# Antibody recognition of a Bacillus AP2-like integrase N-terminal domain

The target was an AP2-like integrase N-terminal domain-containing protein from Bacillus, possibly represented by just one domain. Its site comprised a basic N-terminal loop, nearby strands, and a partly hydrophobic loop leading into a helix.

Target sequence: MKKRTKYDDVYIDDNGVIFYQIECQSEGKRIRKKCKVGSDGKPFLSAFEAHKEVTRLKRELNQRRSNDHL

The binder was an antibody Fv with a heavy chain (HC) and a light chain (LC).

Starting sequences: VH: EVQLVQSGAEVKKPGESLKISCRGSGYNFANYDIGWVRQMPGKGLEWMGIIKIRLSVIRYSPSFQGQVTISADKSINTAYLQWSSLKASDTAMYYCARIPNDHLEEYYDKTYWGQGTLVTVSS VL: DIQMTQSPSSLSASVGDRVTITCRASQSIGSDLNWYQQKPGKTPKLLIYAASRLDSGVPSRFSGSGSGTDFTLTISSLQPEDFATYYCQQARDQSLESFGQGTKVEIK

A model of the two together, with the target as the first chain:
Amino acid sequence: MKKRTKYDDVYIDDNGVIFYQIECQSEGKRIRKKCKVGSDGKPFLSAFEAHKEVTRLKRELNQRRSNDHL
Amino acid sequence: EVQLVQSGAEVKKPGESLKISCRGSGYNFANYDIGWVRQMPGKGLEWMGIIKIRLSVIRYSPSFQGQVTISADKSINTAYLQWSSLKASDTAMYYCARIPNDHLEEYYDKTYWGQGTLVTVSS
Amino acid sequence: DIQMTQSPSSLSASVGDRVTITCRASQSIGSDLNWYQQKPGKTPKLLIYAASRLDSGVPSRFSGSGSGTDFTLTISSLQPEDFATYYCQQARDQSLESFGQGTKVEIK
């Protein structure tokens, strides 16, 4: 069903739609967030665009963890 | 075999409209993206933009945003590049190119180029 | 946007010379770099993809190296048919690809 790209967490479905899946914590549980659009609400044109979004989200999560120590 | 065949050379005057075509054959047209490249006389290659055929999603290079229209007709395996009002500075060779799929198995496939369409805009 | 800077803009060389052309990306592109050859009036011809892999039918005197931001195309022994313009192209962001400005290799 989903096909791999060269980027971790970035996939292509059977309809050619690029999406990412990331693991996060929600209410003490590990869940996978699946998203087919960028922060602008538009579909991804390339796996690289989705990769940039995943990278941004992971960096934001790391920043939140650092701030939590304050 | 994968082929991209472009429409013939055009000689136009400033202010006229133009739509040039790029027809793909030898592969599943909807599964690949088509990019457009401009080469002005004696100059380098410039990326203009891309259409993801299956989704009809378009991305323009910033310098071409609002200057041209990229489109496609999947029913006839054809992509288009269009001007509403040509300028003399639009005189160039225009190439279409089939971009490798982002799918891991196809990522390292080569780009296939059309033969080019020479557009001459002069008064 | 990923910008590609190519050096030199032109060079003069003799048959048999070793020619080196460099390309720098404004941000890391891993190994996602192509090299093209273009002769006057002809379409660009792929030489190298994935930074170092020769396309089918490309002579072994052509080689590519580098990763990240710095890349090199080398012609080990220049031949008469190699006088052309060479372009690098980043292929990491396939939705907004970009080319170096080109390097014209001329006969000395």

Numbering is sequential along each chain, and residues without an HC or LC prefix belong to the target. All structures and binding outcomes here were computed, and none was measured. Each variant was built on, and compared with, the best design so far, called the template.

## The helix entrance and the basic loop

The first variant combined HC D102L, HC Y107L and LC D93G. HC D102 had rested against S46 and A47, hydrogen bonding to the A47 backbone, and HC Y107 had lain against K6. LC D93 had hydrogen bonded to S46 and touched F48, close to the like charge of E49. The mutations were expected to weaken binding greatly. No reliable complex emerged, but the loss of two hydrogen-bonding side chains at the helix entrance was a plausible cause.

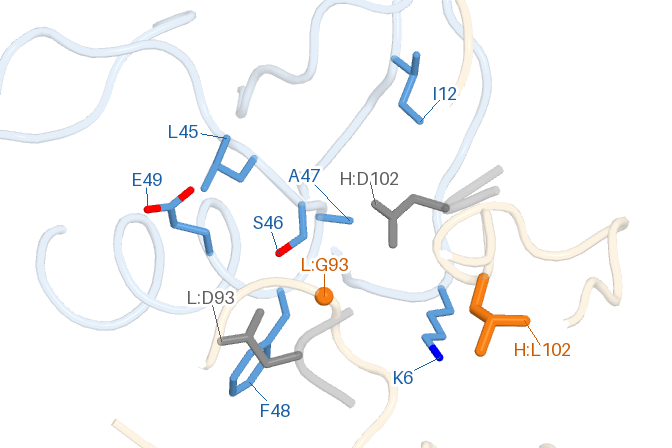
HC D102L and LC D93G are shown near S46, A47 and F48, with old side chains in gray, new ones in orange and target residues in blue. In every panel, a dashed line is a polar contact in that particular model; only those that persist from model to model count as bonds in the text.

Next came HC H103Q, LC R92Q and LC Q94L. HC H103 had touched K3, LC R92 had leaned on F48 near the similarly charged K6, and LC Q94 had grazed S46. So mutated, the binder was predicted to bind less readily. Its placement was uncertain, and the loss could not be assigned to any one change.

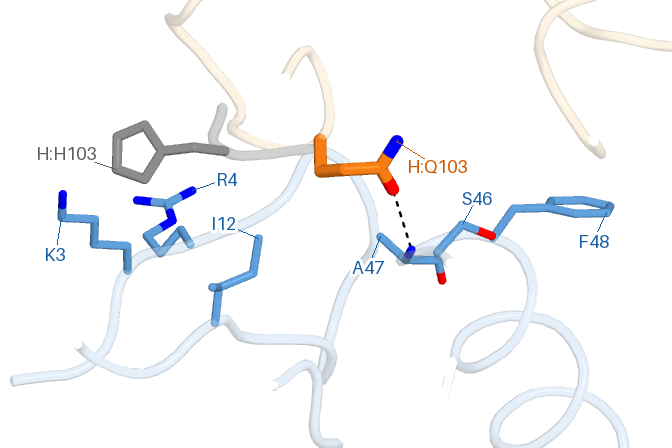
HC H103Q is shown with K3, R4, S46 and A47.

Another variant joined HC D102L and HC H103Q with LC R92L, replacing residues that had met S46 and A47, K3, and F48, respectively. With these in place, modelled binding was far weaker than for the template. No dependable structure was obtained, although the recurrence of HC D102L in a large loss suggested that leucine was a poor substitute for that aspartate.

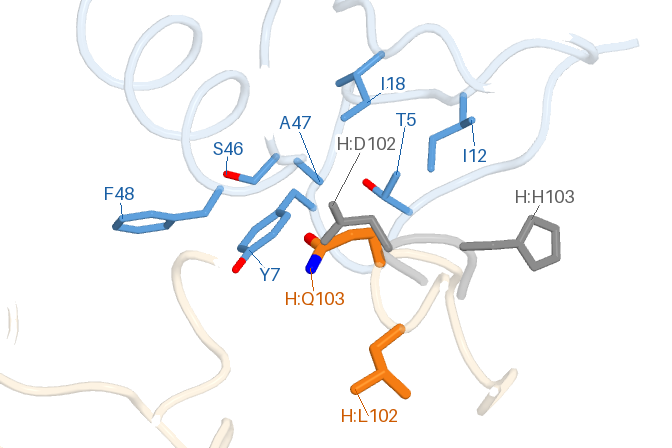
HC H103Q and HC D102L are shown with Y7, I12, S46 and A47.

HC I50Y, HC R54S and LC D93R followed. HC I50 had brushed L45, HC R54 had lain against N15, and LC D93 had engaged S46 and F48. The set was expected to weaken binding. Arginine might in principle have paired with E49, but the complex was too uncertain to show this, and added bulk or lost contacts may have outweighed any attraction.

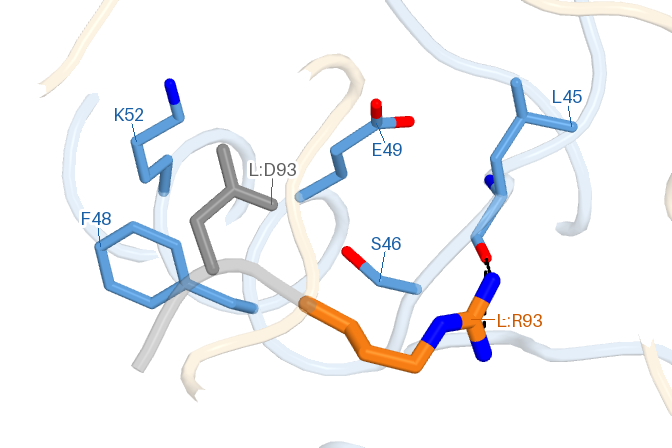
LC D93R is shown with S46, F48, E49 and K52.

The starting design then received HC N31S, HC D33S and HC H103Q. In CDR-H1, HC N31 had made no persistent contact and HC D33 had only skimmed L45, while HC H103 in CDR-H3 had touched K3. The binder was now predicted to bind more readily, and this variant became the template.

Neither serine held a steady contact, and HC Q103 lightly touched T5, K6, S46 and A47. Elsewhere, HC I50 settled against L45 and LC R92 against Y7, while HC L104 exchanged its contacts with R4 and T5, including a backbone hydrogen bond, for one with K3. The gain may have come from this resettling, or from removing a charge beside the hydrophobic L45, but no mutation was tested alone.

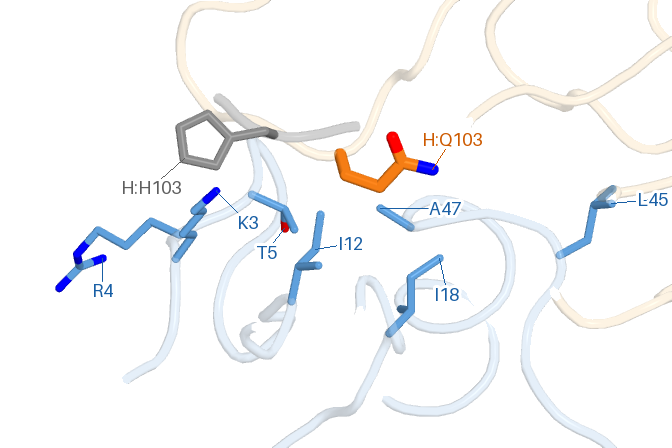
HC H103Q is shown with K3, T5, L45 and A47.

## The L45 patch and the flanking charges

HC I50M and HC V57F altered two CDR-H2 residues that had rested on L45, the valine also touching P43. With both in place, computed binding was weaker than for the template. The new side chains kept the same partners. HC L55 gained contact with V17, LC Q94 lost S46, and LC D93 hydrogen bonded to S46 while approaching the like charge of E49. These shifts did not clearly explain the loss, though the patch may have suited compact, branched side chains better.

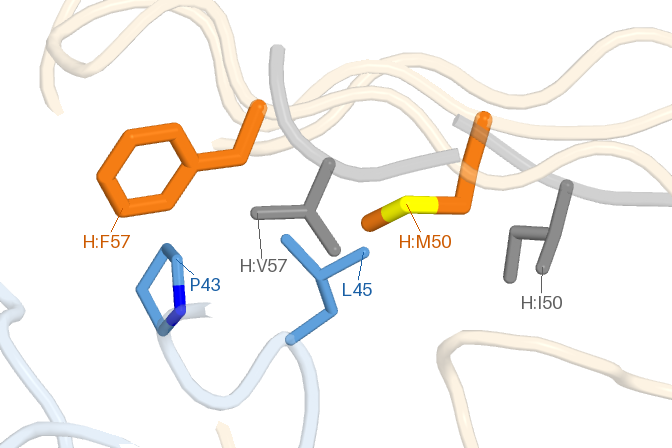
HC V57F and HC I50M are shown with P43 and L45.

LC D32N and LC Q94N changed an aspartate that had formed a salt bridge with K6 and a glutamine that had contacted S46. The pair was expected to weaken binding sharply. The binder could not be placed with confidence. Neutralizing the partner of K6 was the likeliest cause, although shortening the glutamine may have contributed.

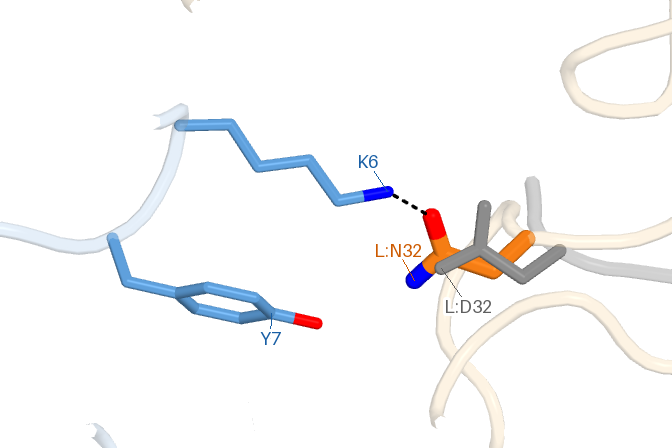
LC D32N is shown with K6 and Y7.

The single mutation HC L55M replaced a leucine that, in this template, had only grazed P43. The binder was predicted to bind as before, and leucine was retained. Methionine lay against both V17 and P43, so this position apparently accepted either hydrophobic side chain without benefiting from the extra contact.

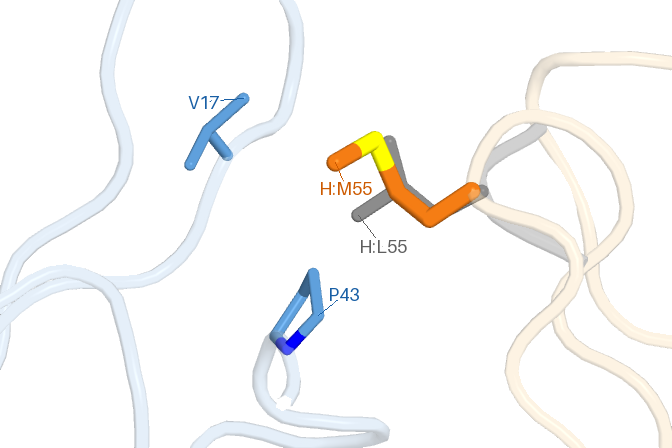
HC L55M is shown with V17 and P43.

HC R59T was paired with HC D102Y. The arginine had hydrogen bonded to the P43 backbone, lain along L45 and formed a salt bridge with E49, whereas the aspartate had lightly touched S46 and A47. With these mutations, predicted binding was far weaker than for the template. No trustworthy arrangement of the complex resulted. Threonine was probably too short to reproduce the arginine's interactions, and tyrosine may have crowded the helix entrance.

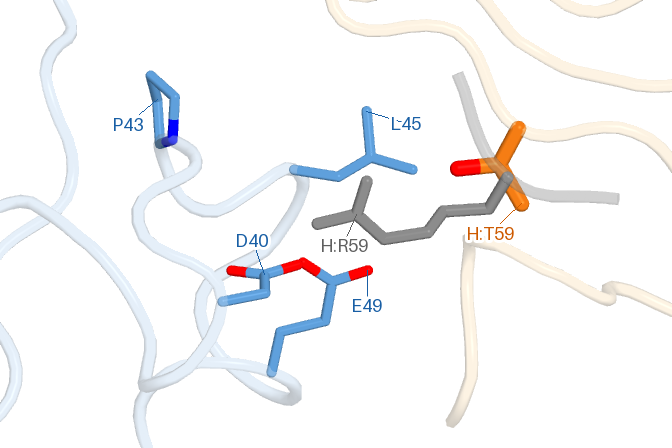
HC R59T is shown with P43, L45 and E49.

## CDR-H3 and the target backbone

HC D102H and HC E105D changed the aspartate that had skimmed S46 and A47 and a glutamate whose backbone had hydrogen bonded to that of R4. The resulting binder was predicted to bind far less readily. HC H102 just reached K6, HC D105 made a salt bridge with R4 in place of the backbone bond, and HC Q103 gained contact with S46. The new charge pair apparently could not offset the loss of the backbone bond, of HC D102, or of both.

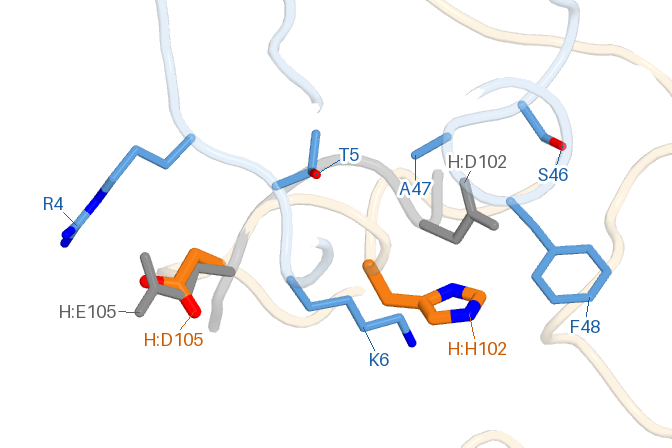
HC E105D and HC D102H are shown with R4, K6, S46 and A47.

HC P100N replaced a proline that had made no lasting contact with the target. The mutation was expected to improve binding, and it was carried into the template. The asparagine made no steady contact either, but neighboring HC N101 now rested on L45 and S46, and HC K52 hydrogen bonded to the L45 backbone. Because proline restricts backbone geometry, its removal may have let the loop seat more closely.

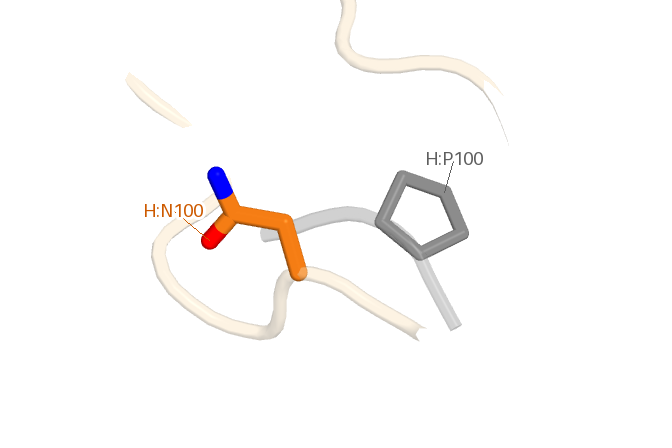
HC P100N is shown with no target residue near enough to be drawn.

HC N101T and LC R92M came next. HC N101 had contacted L45 and S46 and shared a backbone hydrogen bond with A47. LC R92 had touched Y7 and F48 and hydrogen bonded to Y7, with its positive charge near K6. With both mutations in place, modelled binding was stronger than for the template, which this variant replaced.

Threonine kept the asparagine's contacts and added a hydrogen bond to the L45 backbone. Methionine kept F48, gave up Y7 and removed the like charge beside K6. HC E105 also gained contact with T5, while LC Q94 lost S46. The added bond, the relief of repulsion or both could have accounted for the gain.

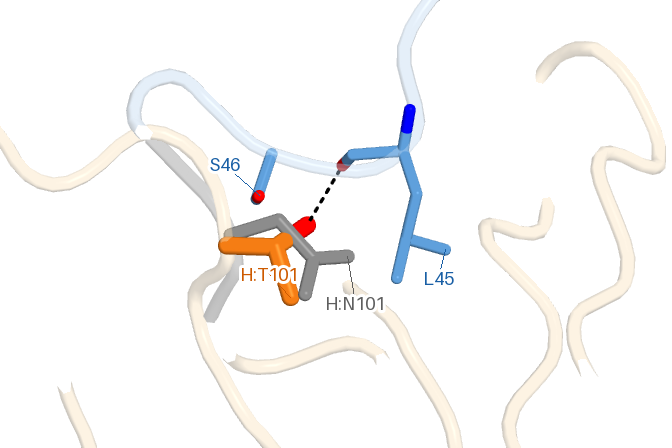
HC N101T is shown with L45 and S46.

## The hydrophobic center and the rim

HC I50P, HC V57F and LC D93G replaced residues that had rested on L45, on P43 and L45, and on F48, respectively. Together they were expected to weaken binding greatly. Proline and phenylalanine kept the old partners, but glycine left F48 and only brushed L45. LC I2 came against F48, and HC L55 lost P43. Proline may have strained its strand and glycine loosened CDR-L3, while the bulky phenylalanine again could not be separated from its companions.

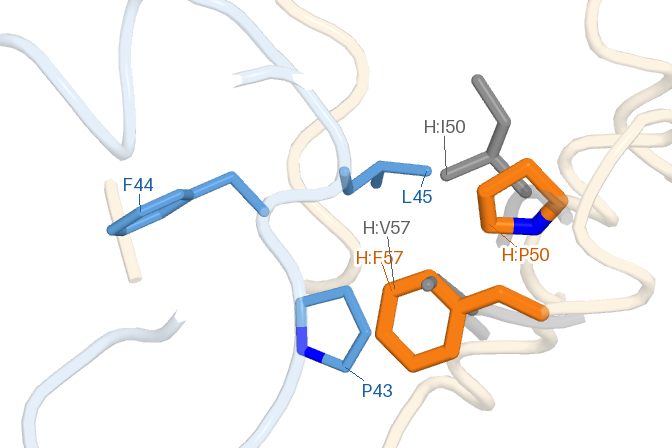
HC V57F and HC I50P are shown with P43, F44 and L45.

HC E105P replaced a glutamate that had touched R4 and T5, holding R4 by both a backbone hydrogen bond and a salt bridge. The binder was predicted to bind much as before, and the template was kept. Proline lost both bonds and lay against T5 and K6. Its packing or rigidity may have compensated, which implied that neither bond to R4 was indispensable.

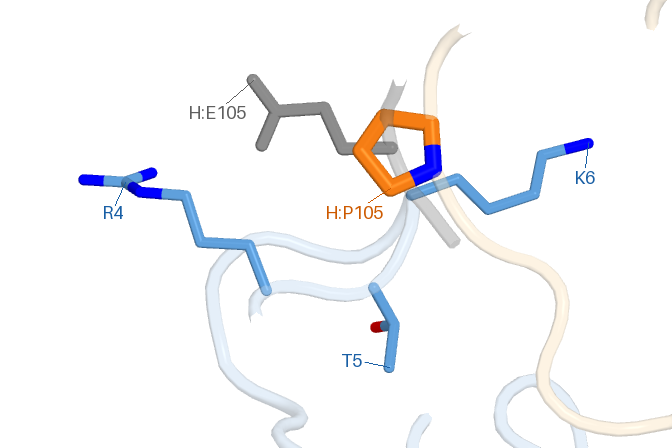
HC E105P is shown with R4, T5 and K6.

HC R54K exchanged an arginine that had hydrogen bonded to the N15 backbone and touched G16. With lysine in place, computed binding was about the same as for the template, so arginine stayed. Lysine preserved the hydrogen bond but not the G16 contact, suggesting that either long, basic donor could serve.

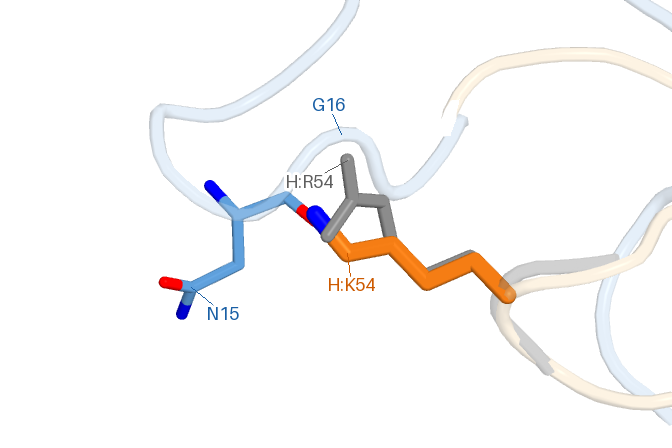
HC R54K is shown with N15 and G16.

## The assembled interface

The best design overall carried HC N31S, HC D33S, HC P100N, HC N101T, HC H103Q and LC R92M. It was predicted to bind far better than the starting design, and its interface was modelled with confidence.

Final sequences: VH: EVQLVQSGAEVKKPGESLKISCRGSGYNFASYSIGWVRQMPGKGLEWMGIIKIRLSVIRYSPSFQGQVTISADKSINTAYLQWSSLKASDTAMYYCARINTDQLEEYYDKTYWGQGTLVTVSS VL: DIQMTQSPSSLSASVGDRVTITCRASQSIGSDLNWYQQKPGKTPKLLIYAASRLDSGVPSRFSGSGSGTDFTLTISSLQPEDFATYYCQQAMDQSLESFGQGTKVEIK

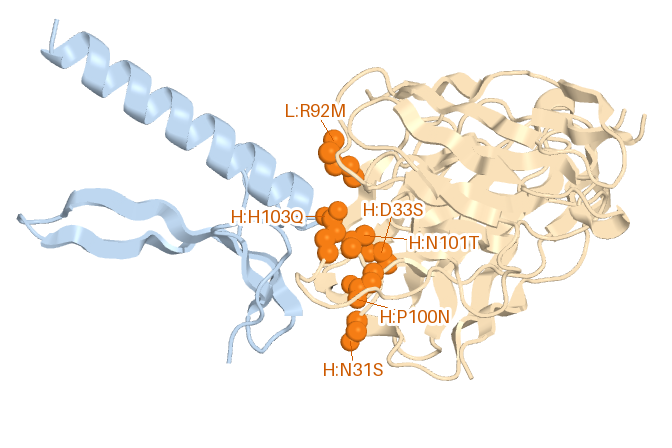
The whole final complex is shown with the target in pale blue, the binder in pale orange and the side chains that differ from the start as orange spheres.

The predictions favored a binder that surrounded L45 and hydrogen bonded to the nearby backbone. Aliphatic HC I50, HC L55 and HC V57 covered the patch formed by V17, P43 and L45. HC K52 and HC R59 combined packing with backbone hydrogen bonds, the arginine also pairing with E49. In CDR-H3, the preferred arrangement had asparagine rather than proline at HC 100, a small polar threonine at HC 101, and aspartate at HC 102, which finally lay against I12. HC Q103 linked the two parts of the site through bonds to the backbones of K6, A47 and F48. On the light chain, the favored pattern placed acidic LC D32 opposite K6, with neutral LC M92 and LC D93 against F48.

The rim was more permissive, accepting methionine at HC 55, lysine at HC 54 and proline at HC 105. The changes to avoid were inferred only from combined mutations, but every variant that replaced HC I50, HC V57, HC R59, HC D102, LC D32, LC D93 or LC Q94 was predicted to bind more weakly. The predictions thus favored keeping compact hydrophobic side chains around L45, aspartates beside the helix entrance, and opposite charges facing K6 and E49.